Substitutions in a nanobody against the 8-oxo-dGTP diphosphatase YtkD

Target, YtkD from Bacillota: MLEVKFYDSVDDSLLKFAVIVSQSNGKWVFCKHKERDTYEVPGGHREAGESILETAKRELQEETGAIRFDMKPLCVYSVTGKTRVNDTGEESLGLLCYAEITEFATELHSEMEKIVLLGELPEEWTYPLIQPKLIEKYLQMKNTIDFRLRA

Starting nanobody: QVQLVESGGGLVQAGGSLRLSCAASGNISINYIMGWYRQTPGSQRELVATIELALGQPAGNTNYVDSVKGRFTISGDNAKNTVYLQMSSLKPEDTAVYYCNLRQYRVTTGKEYDYWGQGTQVTVSS

The predicted pose of the binder on its target:
Amino acid sequence: MLEVKFYDSVDDSLLKFAVIVSQSNGKWVFCKHKERDTYEVPGGHREAGESILETAKRELQEETGAIRFDMKPLCVYSVTGKTRVNDTGEESLGLLCYAEITEFATELHSEMEKIVLLGELPEEWTYPLIQPKLIEKYLQMKNTIDFRLRA
Amino acid sequence: QVQLVESGGGLVQAGGSLRLSCAASGNISINYIMGWYRQTPGSQRELVATIELALGQPAGNTNYVDSVKGRFTISGDNAKNTVYLQMSSLKPEDTAVYYCNLRQYRVTTGKEYDYWGQGTQVTVSS
């Protein structure tokens, strides 16, 4: 059984991946899965020598073609349980970020077929037990604190 | 669970400068806002400046009350969870107790929390 937990912070060295809830001009930005006709939040695994924020920025650029954006870390989350991306089932920790993308490149280098801009959240998710919870957490944070917009 | 330690207040002549510091410690989230507020006797505490901070990023957006724009600068060192207020061209009307604030959302509780320092007196003589 999959379990998703949220943490306010952990040591950077424990973070294995980053996932970036993204919007552009009032629309959600998703990657569309080539084979399953499903949607997923941009993100990916940390590479050797990167800080987790470097991973987040690189993955956003690679997966969406973003070249101008404002990115903010939000919190840490974990996934426990066996999945296609977690075959041991051990708790794995990642950084949840938000990004406002203002400019996309015309050339995309990504294993995803394409990005999509959606006015509403999708119903068909590549990771249906994980990523809807990440969107919900972002919305809770946005609606509760909107603190980065008030100052 | 979060403590704020302020320093740098004092007495200064009009036209002079002061630098306030505030160091935060304790259970600090990845993403938070720090700021300075000020209060005179008989008045409500008012915003002076804020700065967005996040672990491992340069300091984010700043905001200032109009009366201090061009004279005060807020900056942050998010590696040390510390914020500074550089006050220049000080006027007698800047005389107040200055309070450091840290505001953060905690995902574990789903609530926003404000933390306040003890206040430091700034007195600008004419």

The site spanned the target's Phe6–Ser9 segment, the Met71–Val76 strand and the helix from Lys137 to Arg150. The nanobody faced it with all three CDRs. Numbering is sequential along each chain, not by an antibody scheme. All structures and outcomes here were computed, and none was tested experimentally. Each candidate was compared with its parent, the best design up to then.

1. When Glu52Asp and Gly110Asp were introduced, the predicted complex was tighter, and this candidate became the parent. In CDR2, Asp52 kept the glutamate's salt bridge to target Lys72. In CDR3, Gly110 had only grazed target Thr144, whereas Asp110 paired with target Lys137. That new charge pair was the likelier source of the gain.

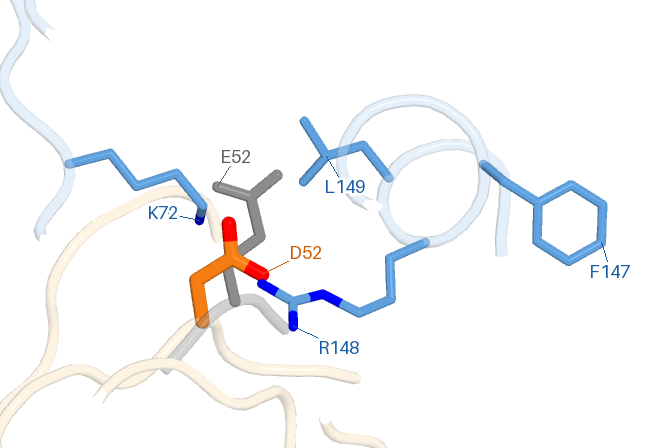
Glu52Asp near target Lys72 and Leu149, with the old side chain gray, the new one orange and target residues blue. The close-ups each come from a single predicted structure, whose polar contacts are dashed; some don't hold up in repeat predictions, and the text doesn't count them.

2. Predicted binding with Asp52Glu and Arg103Tyr improved, and both were carried forward. The restored Glu52 made no steady contact in this model. In CDR3, Arg103 had only brushed target Ala151, but Tyr103 lay against target Arg148, which also gained hydrogen bonds from binder Tyr37 and Asn101. A neutral ring probably suited this arginine-bearing stretch better than another positive charge.

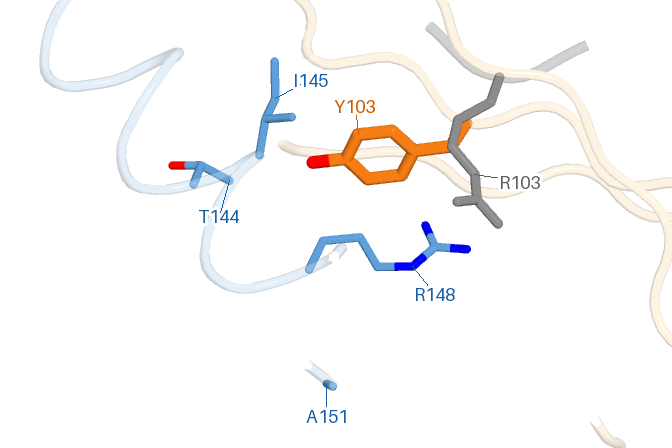
Arg103Tyr with target Thr144, Ile145, Arg148 and Ala151.

3. With Thr108Ile and Asp114Asn in CDR3, the candidate ranked far below the parent in predicted binding. Isoleucine lacked the threonine's hydroxyl and hydrogen-bonded to target Asp8 only through backbone. Asn114 reduced a salt bridge with target Arg148 to a hydrogen bond, and binder Asp110 lost target Lys137. Polar anchoring seemed to suffer at several points.

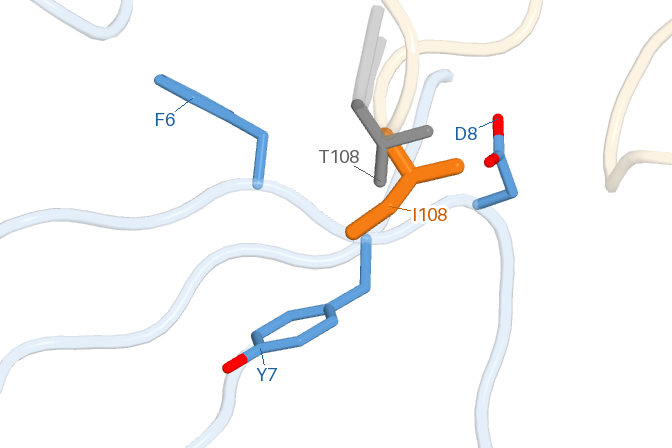
Thr108Ile with target Phe6, Tyr7 and Asp8.

4. Ile30Phe, Asn31Ile, Thr50Met and Thr108Ser together improved predicted binding, giving a new parent. In CDR1, Phe30 gave up a backbone hydrogen bond to target Asp8 but extended the isoleucine's contacts with Ser9, Pro73 and Cys75 to Leu74, Val76 and Leu95. Ile31 traded hydrogen bonds to the strand's backbone for packing against target Leu74 and Ile145. Met50 in CDR2 newly reached target Leu149, while Ser108 kept the hydrogen bond to Asp8. Broader nonpolar burial plausibly helped, though no single substitution could be credited.

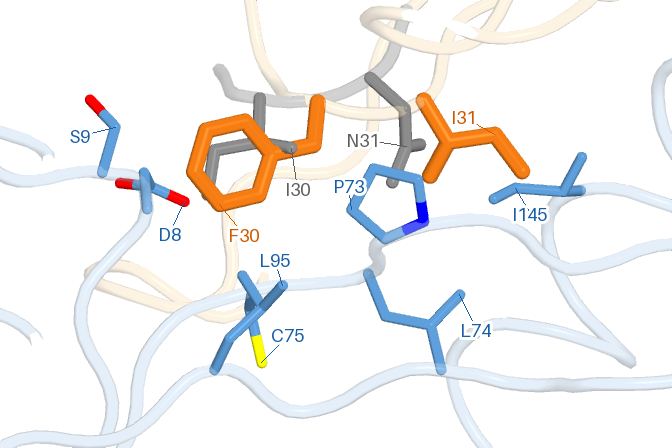
Ile30Phe and Asn31Ile with target Pro73, Leu74, Cys75, Leu95 and Ile145.

5. When Leu55Phe and Tyr103Val were introduced, the modelled complex was weaker, so the parent stayed. Phe55 in CDR2 settled against target Leu53, which the leucine had scarcely reached. Val103 still met target Arg148, but binder Tyr37 lost its hydrogen bond to that arginine. A small branched side chain may have supported it less well than a ring.

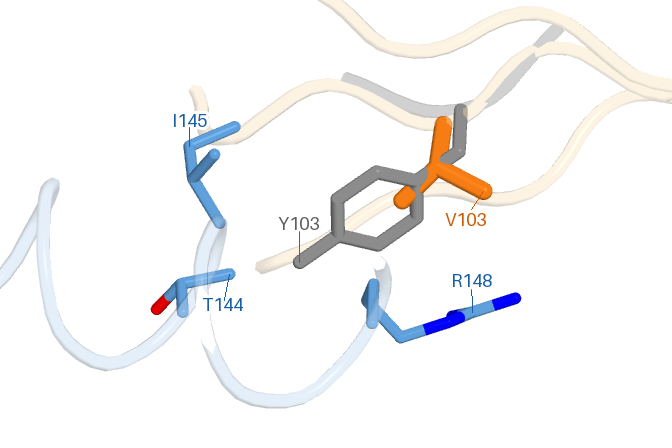
Tyr103Val with target Thr144, Ile145 and Arg148.

6. Predicted binding with Glu52Asp and Asp110Tyr worsened. Glu52, which in this parent again paired with target Lys72, gave way to an aspartate lying against target Ile145 and Leu149, still near the like charge of Asp146. Tyr110 hydrogen-bonded to target Lys137 and touched Gln140, but could not form a salt bridge. The new contacts apparently did not repay the two lost charge pairs.

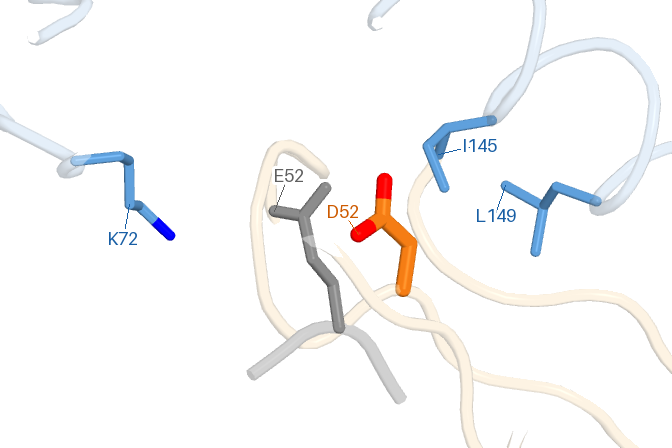
Glu52Asp with target Lys72, Ile145 and Leu149.

7. With Asn101Asp, Tyr103Leu, Tyr105Ile and Val107Met, all in CDR3, the candidate was predicted to rank below the parent. Although an acid might seem suited to target Arg148, Asp101 lost the asparagine's hydrogen bond and made no steady contact. Leu103 still touched that arginine. Ile105 kept target Thr144 but lost the tyrosine's hold on Gln140 and Met141. Met107 largely preserved the valine's contacts with target Phe6, Tyr7, Asp8, Cys75 and Met141, so the cost may have arisen along the helix.

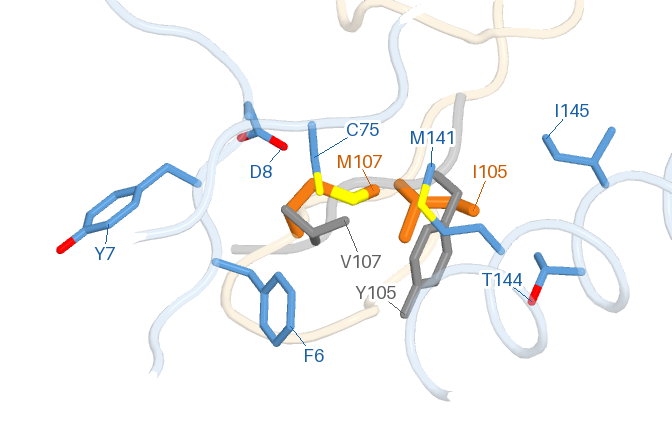
Val107Met and Tyr105Ile with target Phe6, Tyr7, Cys75, Met141 and Thr144.

8. Leu55Tyr and Asp110Glu had little effect on predicted binding and were not kept. Glu110 preserved the salt bridge to target Lys137, suggesting that charge mattered more than length. Tyr55 rested on target Leu53, as Phe55 had, without evident benefit. That a ring was tolerated here pointed toward Val103 as the liability in candidate 5.

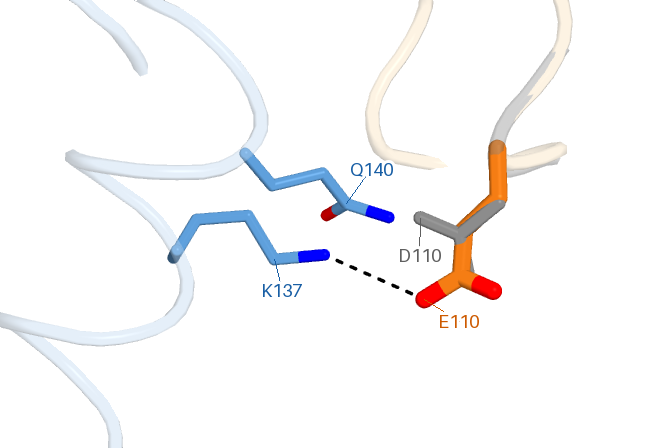
Asp110Glu with target Lys137 and Gln140.

9. When Tyr103Phe and Tyr105Phe were introduced, the computed complex was about as tight as the parent, which was retained. Phe103 stayed against target Arg148 and added Thr144. Phe105 lost the hydrogen bond to target Gln140 but still covered Gln140, Met141 and Thr144. The rings therefore seemed more important than their hydroxyls.

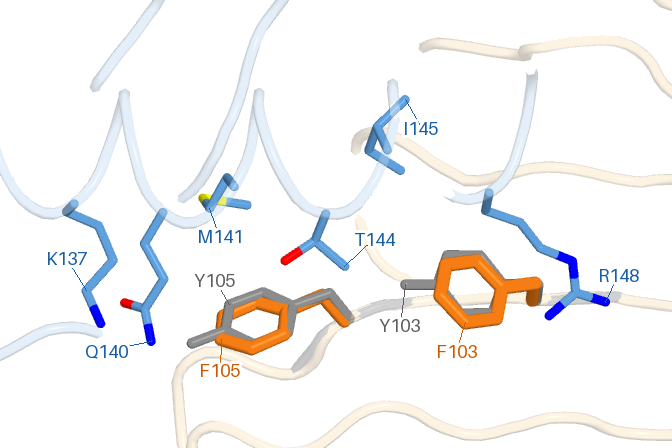
Tyr105Phe and Tyr103Phe with target Gln140, Met141, Thr144 and Arg148.

10. Predicted binding with Glu52Ala and Asp110Tyr fell. Ala52 gave up the salt bridge to target Lys72 and only skimmed Leu149, while Tyr110 hardly reached target Lys137 or Gln140. Removing the acid near target Asp146 did not appear to compensate. As in candidate 6, both lysine pairings vanished together, so their separate worth remained unresolved.

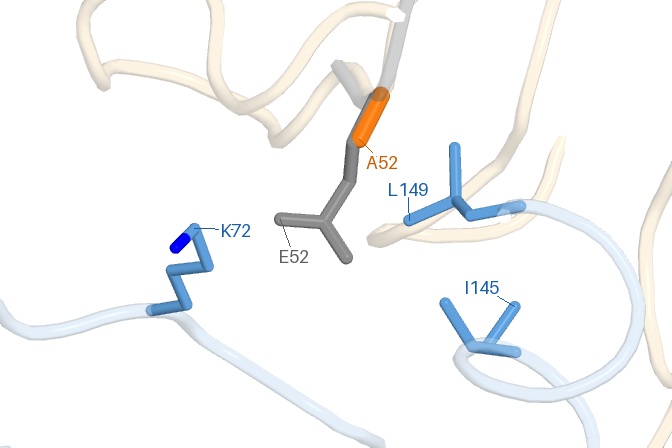
Glu52Ala with target Lys72, Ile145 and Leu149.

11. With Phe30Ile, Tyr103Arg, Ser108Val and Glu112Leu, the candidate ranked below the parent in predicted binding. Ile30 fell short of target Val76 and Leu95, and Arg103 lost the tyrosine's contact with target Arg148. Val108 touched target Asp8 without the serine's hydrogen bond. Leu112 in CDR3 met target Thr144 just as the glutamate had, making the other three likelier causes.

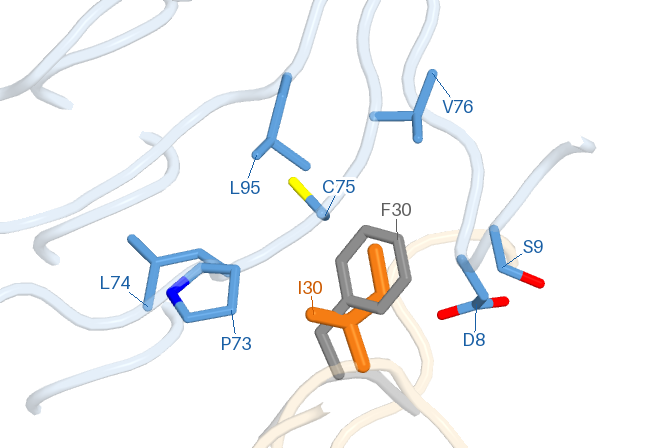
Phe30Ile with target Pro73, Leu74, Cys75, Val76 and Leu95.

12. Tyr105Arg and Ser108Met weakened predicted binding. Arg105 hydrogen-bonded to target Thr144 but lost the ring's contact with Met141. Met108 reached target Tyr7, yet bonded to Asp8 only through backbone. The salt bridge from binder Asp110 to target Lys137 also disappeared, as it had in candidate 3, where position 108 likewise lost its hydroxyl.

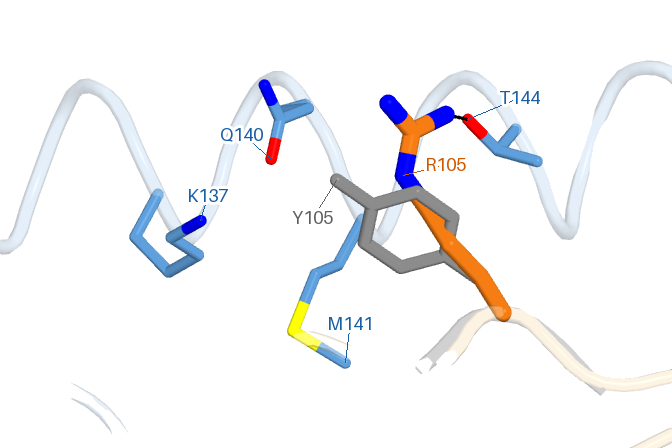
Tyr105Arg with target Lys137, Gln140, Met141 and Thr144.

13. When Phe30His, Ala54Leu, Tyr105Pro and Asp114Ser were introduced, the predicted complex was far weaker. The more polar His30 hydrogen-bonded to the backbone of target Asp8 but left Leu74, Cys75 and Val76. Leu54 in CDR2 touched target Lys72 as the alanine had. Pro105 lost target Gln140 while gaining Ile145, and Ser114 forfeited the salt bridge to target Arg148. Both large predicted drops had removed Asp114, which implicated that charge without isolating it.

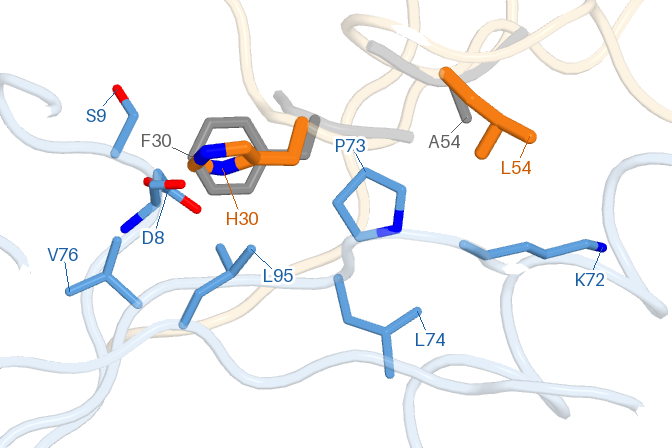
Phe30His and Ala54Leu with target Asp8, Lys72, Pro73, Leu74 and Val76.

14. Predicted binding with Ile33Val and Met50Thr held roughly level, and the parent stayed. The shorter Val33 in CDR1 lost target Arg148 but kept Ile145 and Leu149. Thr50 still touched Leu149 and added a hydrogen bond to its backbone. Methionine thus appeared dispensable, at least alongside Val33.

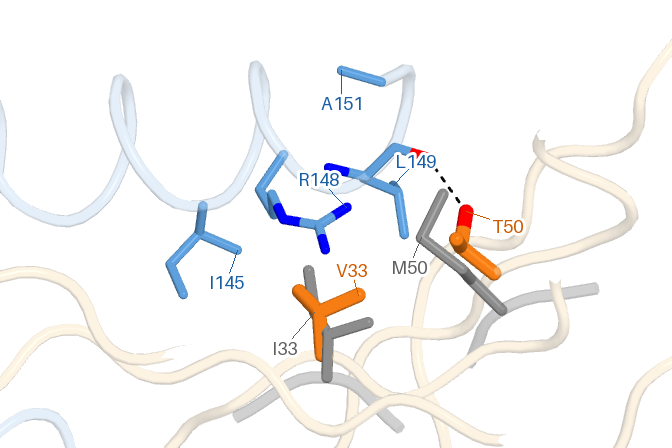
Ile33Val and Met50Thr with target Ile145, Arg148, Leu149 and Ala151.

15. With Phe30Gly and Asn101Val, the candidate was predicted to bind less well than the parent. Glycine left the ring's nonpolar patch nearly bare, just grazing target Pro73 and Leu74. Val101 could not replace the asparagine's hydrogen bond to target Arg148, and binder Tyr37 lost its own. Either change could explain the decline.

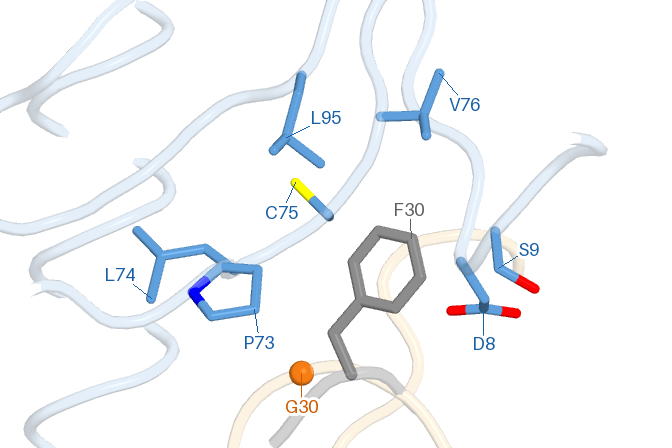
Phe30Gly with target Pro73, Leu74, Cys75, Val76 and Leu95.

The best design was candidate 4, predicted to bind far better than the start. It carried Ile30Phe, Asn31Ile, Thr50Met, Arg103Tyr, Thr108Ser and Gly110Asp, with Glu52 restored.

Final nanobody: QVQLVESGGGLVQAGGSLRLSCAASGNISFIYIMGWYRQTPGSQRELVAMIELALGQPAGNTNYVDSVKGRFTISGDNAKNTVYLQMSSLKPEDTAVYYCNLYQYRVSTDKEYDYWGQGTQVTVSS

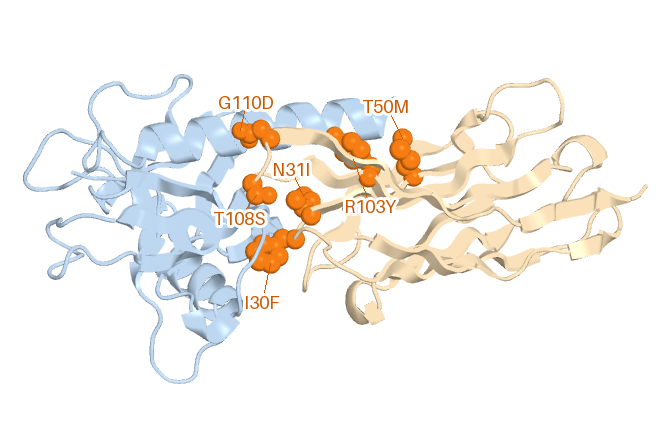
The final complex, with the target pale blue, the binder pale orange and side chains that differ from the start as orange spheres.

Substitutions always came in groups, so preferences at single positions were inferences. The predictions favored a large nonpolar ring at binder position 30, over target Pro73–Val76 and Leu95, with aliphatic residues at 31 and 33 against Ile145 and its neighbors. Val107, beside target Phe6, Cys75 and Met141, completed this nonpolar center. Along the helix, they favored tyrosine or phenylalanine at 103, against target Arg148, and at 105, over Gln140, Met141 and Thr144.

Around that center, the predictions favored Asp114, Asn101 and Tyr37 for target Arg148, either acid at 110 for target Lys137, and serine or threonine at 108 for target Asp8. Support for Glu52 opposite target Lys72 was less clear, and positions 50 and 55 appeared permissive. They argued against shrinking Phe30 or making it polar, replacing the rings at 103 and 105 with aliphatic or basic residues, putting a nonpolar side chain at 108, or removing the charge at 110 or 114.